Client: My target is a DUF7344 domain-containing protein from Natrialbaceae, possibly just one domain of it: MVERLRLEQVDTPEFLDGIHALLADSTRRNALRHLTTYSGPVTVYRLTTELAAAEYRIPTTDVQPEQRREIDLLLRHAHLPVLRDAGLLEWDRDRDLVSLTSLLDHLSVTIASPHNVLDISVSSRLELS

The starting binder is a nanobody: EVQLVESGGGLVQAGGFLRLSCELRGSVSDDDPVAWFRQAPGKEREFVAGMFSKTYYMEFVKGRFTISRDNAKSTVYLQMSSLKPEDTAIYFCARFVPDEGSDDYGDIEYWGRGTQVTVSS

Backbone model:
Amino acid sequence: MVERLRLEQVDTPEFLDGIHALLADSTRRNALRHLTTYSGPVTVYRLTTELAAAEYRIPTTDVQPEQRREIDLLLRHAHLPVLRDAGLLEWDRDRDLVSLTSLLDHLSVTIASPHNVLDISVSSRLELS
Amino acid sequence: EVQLVESGGGLVQAGGFLRLSCELRGSVSDDDPVAWFRQAPGKEREFVAGMFSKTYYMEFVKGRFTISRDNAKSTVYLQMSSLKPEDTAIYFCARFVPDEGSDDYGDIEYWGRGTQVTVSS
Repeated sequence: MVERLRLEQVDTPEFLDGIHALLADSTRRNALRHLTTYSGPVTVYRLTTELAAAEYRIPTTDVQPEQRREIDLLLRHAHLPVLRDAGLLEWDRDRDLVSLTSLLDHLSVTIASPHNVLDISVSSRLELS
Repeated sequence: EVQLVESGGGLVQAGGFLRLSCELRGSVSDDDPVAWFRQAPGKEREFVAGMFSKTYYMEFVKGRFTISRDNAKSTVYLQMSSLKPEDTAIYFCARFVPDEGSDDYGDIEYWGRGTQVTVSS
């Protein structure tokens, strides 16, 4: 079940539980991390290539089609729908472009080593919905 | 053309188990990419587990569900154990476009009708 997260609820335990559930998966964390490095929409192909490069620890130019294929399927069918439905990103299926919403701007998310422990805090200042 | 027929759903007590089957009929291949999805009342359909070159599981089912394939029967299974009331949903199998060179690569080509799983507390 994926609940739509709303800025006016950012101070609630339900909101924080939702964010923690969304960020429990490493592929979703990595996708969001990469998306924060862009100033605008990015193609699913580029995101998939970046994720594959990270998974296999190789340069993006070395990523092979078979390494990308399954990450692309999982991204399109398991992860992007979950993130979109929760309100963290928008996905233009016609142009195959993904962009972050402003929801993540109100969060501080830290992944601590060595066990990839997730630490999330929320800005106490809620701008607008 | 391909038809997907799910079966094995039913009513089960929390902590119980079920085995769902998805029979692929028609022009099918042993390597066809197949996944299970579920849809709880009032919610969007969500990915559960997939059988591609390897198996993939969403975190909410990891360790409890196992996906497997019997190519002799053209059937993909979802073995469900330690069932919880929140697992209550209609479970669908889906077959993806298998050819990476296709314009539709990554799309779901066929859906089954679904099979109801109800877990009582």

How does it sit?

Consultant: All structures and outcomes here are computed, without experimental confirmation. Numbering runs sequentially along each chain, not by an antibody scheme.

The nanobody lies against a mostly helical surface. Its CDR2 residues Phe52, Ser53 and Tyr56 gather around target Glu70, Leu73 and Leu74. CDR3 reaches target Arg69, Leu73 and His77, and framework Phe37 and Phe47 also meet that histidine.

Client: Binder Tyr56 hydrogen-bonds to target Glu70 and touches Leu74, while binder Glu59 lies against the similarly charged target Asp25. Does Tyr56→Phe + Glu59→Pro improve binding?

Consultant: No, predicted binding is far worse, and no reliable pose emerges. Losing the hydroxyl or constraining the backbone with proline could be responsible. The start remains the working design.

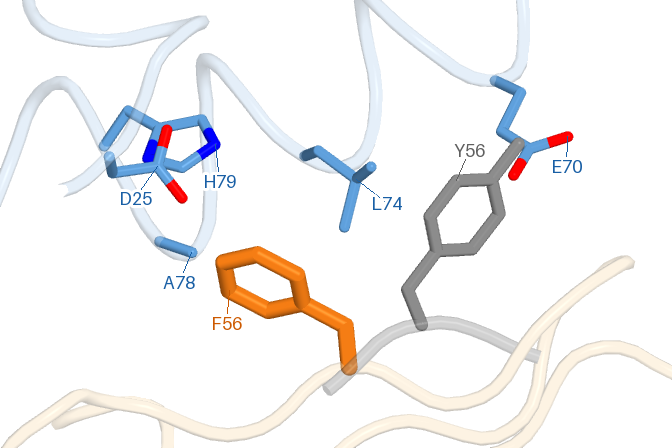
Tyr56→Phe near target Glu70 and Leu74, with the old side chain gray, the new one orange and target residues blue. In every panel, a dashed line is a polar contact in that particular model; a bond that most other predictions lack is treated as absent in the text.

Client: Binder Val28 has no steady contact; Tyr105 touches target Arg69 and Asp72, hydrogen-bonding to the arginine's backbone. Does Val28→Phe + Tyr105→Gly raise, lower or preserve binding?

Consultant: It raises predicted binding, and both mutations enter the working design. Phe28 also lacks a steady contact. Gly105 bonds to target Arg69 through its own backbone, while binder Pro33 gains target Leu73 and binder Asp99 gains Arg69. Removing the ring may let CDR3 settle better, though this pair cannot assign credit.

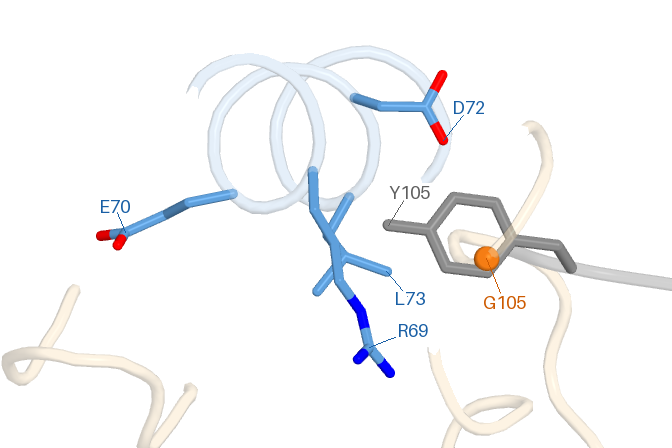
Tyr105→Gly beside target Arg69 and Asp72.

Client: Binder Glu59, still near target Asp25, now forms a salt bridge with target Arg28. Is the Glu59→Asp variant predicted to bind more strongly?

Consultant: No, it appears comparable. The shorter acid keeps both the bridge and the like-charge neighbour, so length seems to matter little. Glu59 stays.

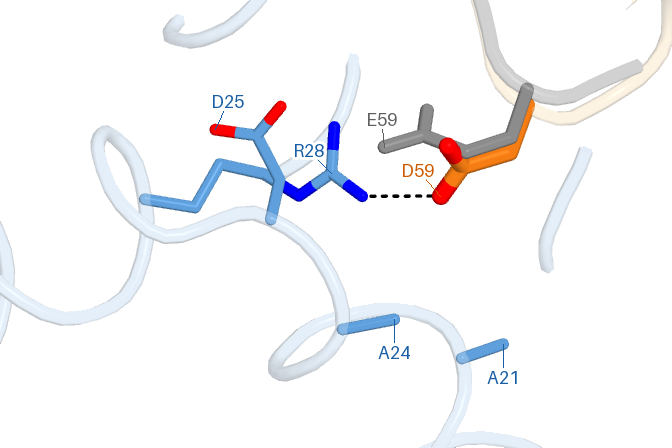
Glu59→Asp near target Asp25 and Arg28.

Client: Binder Phe52 rests against target Glu70, Leu73 and Leu74. What's the verdict on Phe52→Glu?

Consultant: Unfavourable, with far weaker predicted binding and no dependable pose. An acid probably suits neither the two leucines nor the neighbouring glutamate.

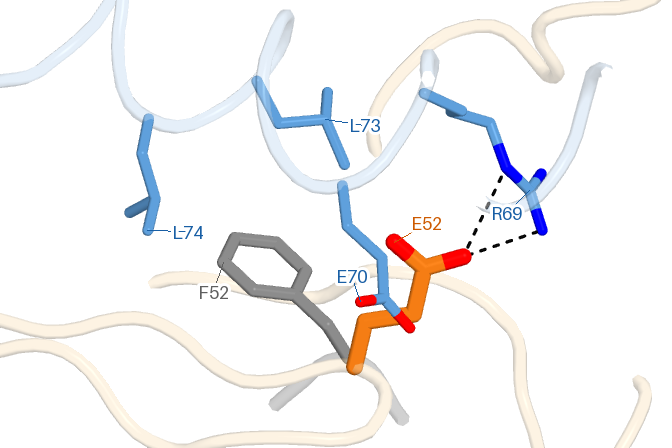
Phe52→Glu beside target Glu70, Leu73 and Leu74.

Client: Binder Asp104 makes no lasting contact. Describe the change in predicted affinity from Asp104→Arg.

Consultant: Predicted affinity holds steady. Arginine finds no stable partner either, which may explain why reversing the charge is tolerated. Asp104 stays.

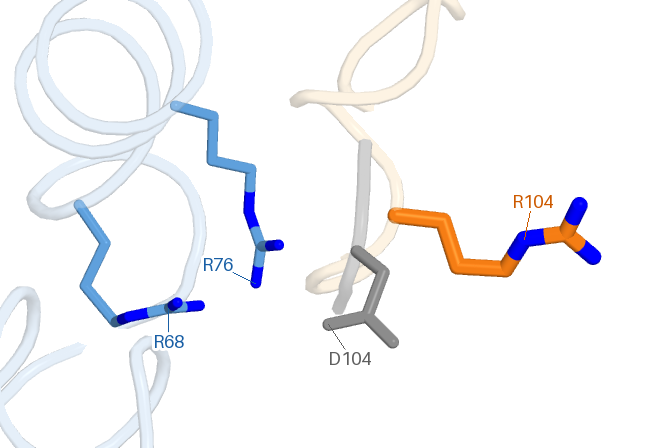
Asp104→Arg with target Arg68 and Arg76.

Client: Binder Tyr56 currently hydrogen-bonds to target Asp25 and His79 and touches Leu74; binder Phe96 covers target Leu73 and His77. Is binding diminished in the Tyr56→Trp + Phe96→Pro variant?

Consultant: Yes, predicted binding is diminished. Trp56 meets target Glu55, Ile71 and Leu74 without the old hydrogen bonds. Pro96 loses target His77, and binder Pro33 leaves Leu73. These losses may outweigh a new salt bridge from binder Lys54 to target Glu55.

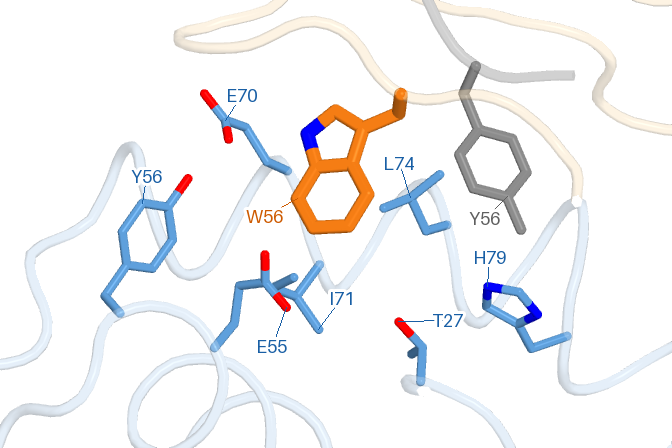
Tyr56→Trp among target Glu55, Ile71, Leu74 and His79.

Client: The backbone of binder Val97 hydrogen-bonds to target Arg69. Does Val97→Ile improve binding?

Consultant: Yes, predicted binding improves, and Ile97 joins the working design. It only grazes Arg69, but that arginine gains a backbone hydrogen bond from binder Phe96, packing from Pro98 and a salt bridge from Asp107. The benefit seems indirect, through a rearranged CDR3, even though binder Asp99 releases target Arg69 and binder Gly106 and Ile108 release target His77.

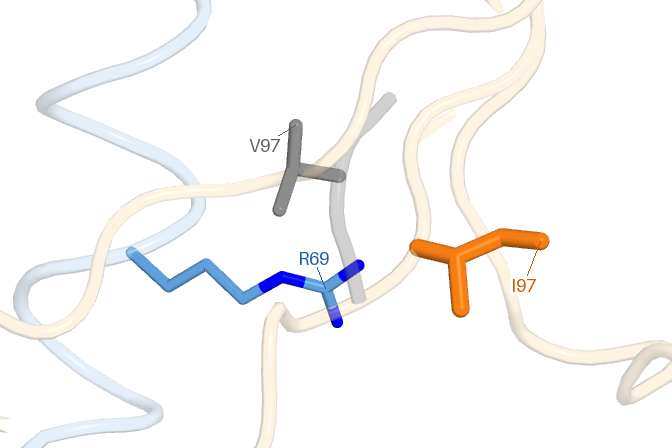
Val97→Ile beside target Arg69.

Client: Binder Pro33 touches target Arg69 and Leu73, and binder Phe52 still covers target Glu70 and both leucines. Does Pro33→Asp + Phe52→Tyr raise, lower or preserve binding?

Consultant: It lowers predicted binding. Asp33 forms a salt bridge with target Arg69, but both positions lose Leu73. The added charge pair apparently cannot replace that nonpolar packing.

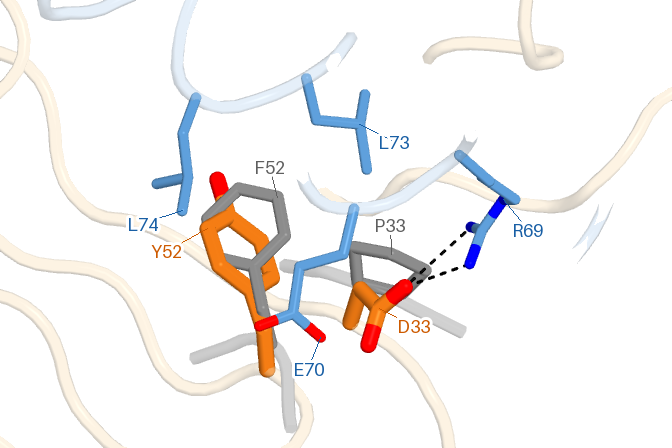
Pro33→Asp + Phe52→Tyr around target Arg69, Glu70, Leu73 and Leu74.

Client: Binder Met58 touches target Val82; binder Phe96 covers target Leu73 and His77 while its backbone bonds to Arg69. Is Met58→Phe + Phe96→Ser predicted to bind more strongly?

Consultant: No, it appears to bind far more weakly. Phe58 keeps target Val82 and adds Met1, while Ser96 adds a hydrogen bond to target Arg69 but loses His77. The missing ring at 96 is a plausible cause, though not an isolated one.

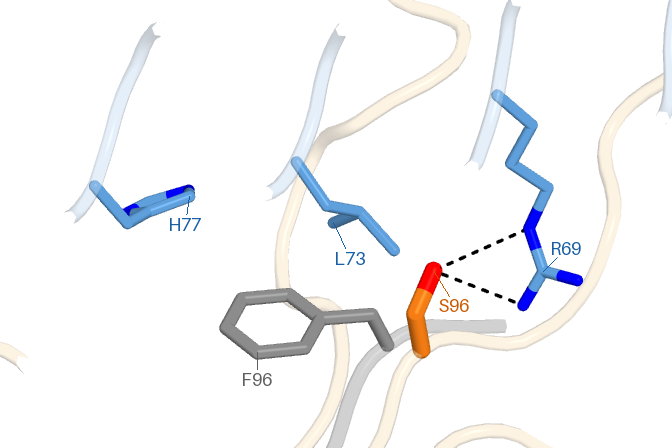
Phe96→Ser near target Arg69, Leu73 and His77.

Client: Binder Gly105 now only brushes target Arg68. What's the verdict on the reversal Gly105→Tyr?

Consultant: Unfavourable, with weaker predicted binding. Tyrosine lies against target Arg69, which loses its backbone bond from binder Phe96, packing from Pro98 and bridge from Asp107. Although binder Gly106 and Ile108 regain target His77, the ring seems to displace a better arrangement. Glycine stays.

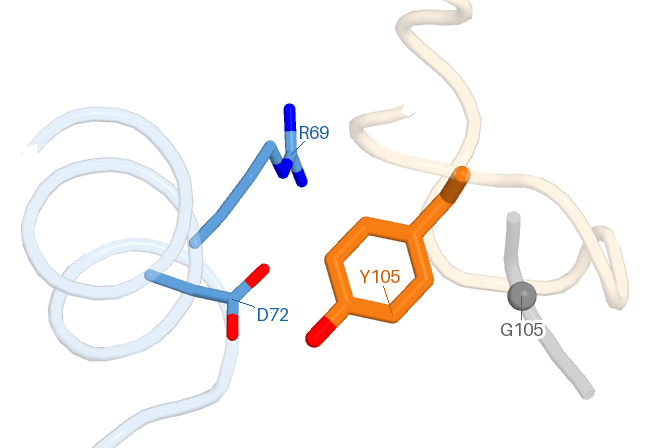
Gly105→Tyr near target Arg69 and Asp72, with the old binder overlaid on the new pose.

Client: Binder Ser53 holds target Glu70 through backbone and side-chain hydrogen bonds, and binder Met58 touches target Val82. How does predicted affinity change with Ser53→Arg + Met58→Leu?

Consultant: Predicted affinity falls. Arg53 trades the paired bonds for a salt bridge to Glu70 and a hydrogen bond to the target's own Tyr56, while Leu58 has no steady contact. Either serine's close fit or methionine's reach may be missed.

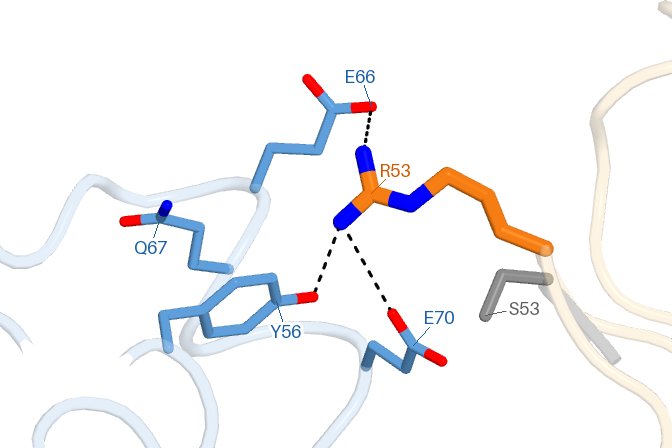
Ser53→Arg near target Tyr56 and Glu70.

Client: Binder Phe52 contacts target Glu70, Leu73 and Leu74; binder Asp107 bridges to target Arg69 and touches Leu73. Is binding diminished in the Phe52→Leu + Asp107→Tyr variant?

Consultant: No, it is predicted to be enhanced, and both enter the working design. Leu52 keeps all three contacts, so a ring seems unnecessary there. Tyr107 lies against target Arg69 and Leu73. Binder Glu100 takes over the salt bridge and Trp111 reaches target His77, although binder Pro33 and Phe96 release Arg69. Neither mutation can be credited alone.

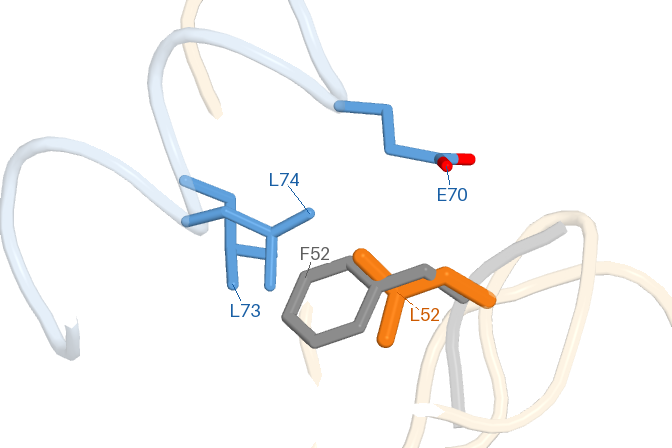
Phe52→Leu against target Glu70, Leu73 and Leu74.

Client: Binder Leu52 covers that same patch, and Pro98 rests on target Arg69. Does Leu52→Asn + Pro98→Gln improve binding?

Consultant: No, it makes predicted binding far worse. Asn52 loses both target leucines, Gln98 only skims target Pro65 and Arg69, and binder Ser53 and Tyr56 each lose a hydrogen bond to target Glu70. New polar contacts elsewhere apparently cannot compensate, consistent with position 52 needing a nonpolar side chain.

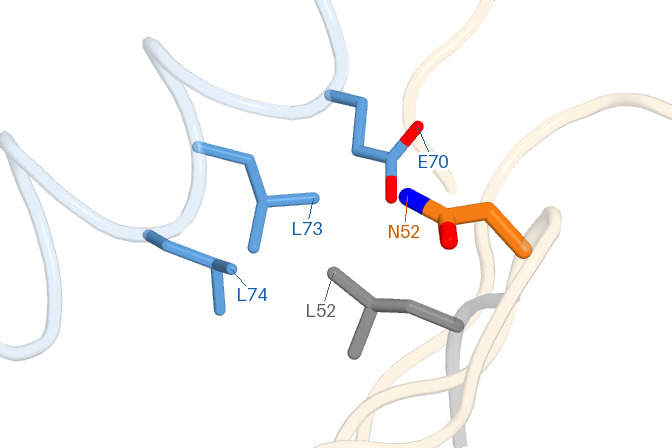
Leu52→Asn beside target Glu70, Leu73 and Leu74.

Client: Binder Gly105 again bonds to target Arg69 through its backbone, and binder Tyr107 covers target Arg69 and Leu73. Does Gly105→Ala + Tyr107→Arg raise, lower or preserve binding?

Consultant: It lowers predicted binding sharply. Both new residues make only glancing contacts, and binder Pro98 and Glu100 lose target Arg69. The added methyl may reshape the loop, or the new positive charge may repel that arginine.

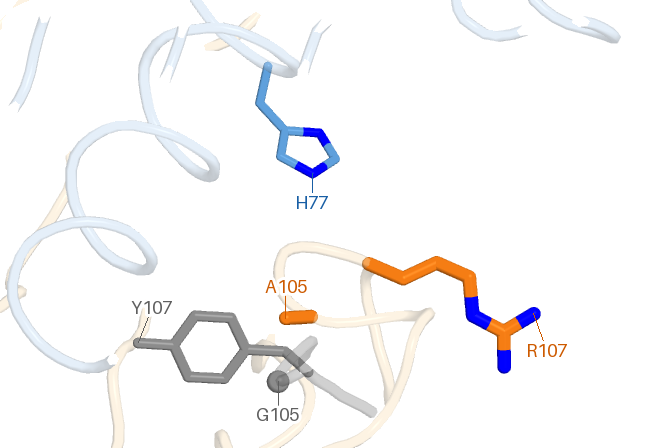
Gly105→Ala + Tyr107→Arg with target His77, the old binder overlaid on the new pose.

Client: Binder Phe96 spans target Leu73 and His77. Is the Phe96→Leu variant predicted to bind more strongly?

Consultant: No, it appears to bind more weakly. Leu96 keeps Leu73 but loses His77, and binder Pro33, Glu100 and Trp111 also lose contacts. This single mutation suggests that being nonpolar is not enough here: the ring's reach or flat face probably matters.

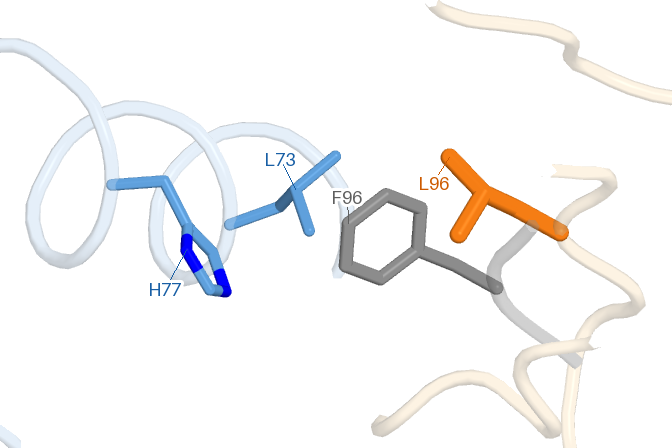
Phe96→Leu beside target Leu73 and His77.

Client: Binder Ser53 bonds twice to target Glu70, and binder Phe96 still spans target Leu73 and His77. What's the verdict on Ser53→Asn + Phe96→Gln?

Consultant: Unfavourable, with far weaker predicted binding. Asn53 keeps a side-chain bond to Glu70 and reaches target Tyr56, but loses the backbone bond. Gln96 touches target Arg69 and Leu73, leaving His77, as does binder Trp111. Both mutations may contribute.

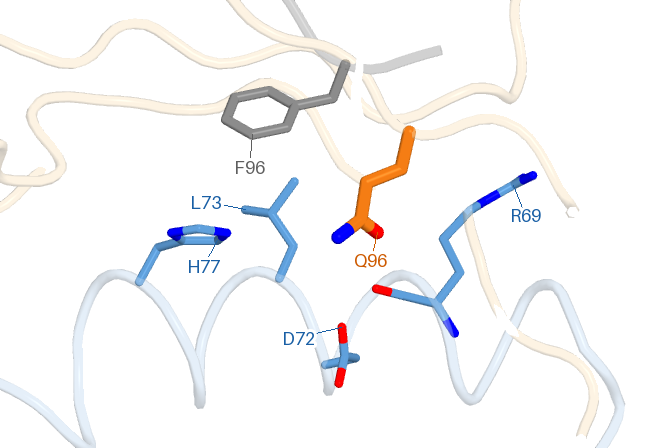
Phe96→Gln among target Arg69, Leu73 and His77.

Client: Which design comes out best, and what does this target want?

Consultant: The best carries Val28→Phe + Phe52→Leu + Val97→Ile + Tyr105→Gly + Asp107→Tyr: EVQLVESGGGLVQAGGFLRLSCELRGSFSDDDPVAWFRQAPGKEREFVAGMLSKTYYMEFVKGRFTISRDNAKSTVYLQMSSLKPEDTAIYFCARFIPDEGSDDGGYIEYWGRGTQVTVSS

It is predicted to bind far better than the start, with moderate confidence in the modelled interface.

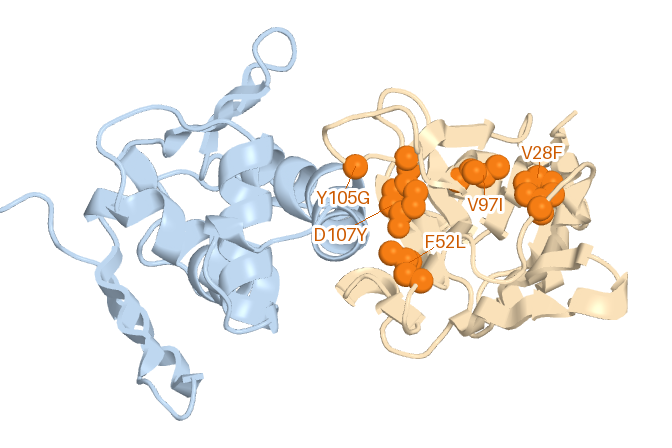
The final complex, with the target pale blue, the binder pale orange and side chains that differ from the start as orange spheres.

Consultant: The predictions favour nonpolar cover over target Leu73 and Leu74, with leucine or phenylalanine at binder position 52. Position 96 prefers phenylalanine, since every replacement tried loses target His77. Binder Ser53 and Tyr56 supply hydroxyls for target Glu70.

Around target Arg69, they favour a CDR3 with Ile97, a minimal Gly105, packing from Pro98 and Tyr107, and an acid at 100. Binder positions 59 and 104 tolerate the swaps tried, and Phe28 has no evident role.

They argue against polar side chains at 52, losing the ring at 96 and bulk at 105. Avoid trading packing or paired hydrogen bonds for a salt bridge alone: several variants gain one and are still predicted to bind more weakly.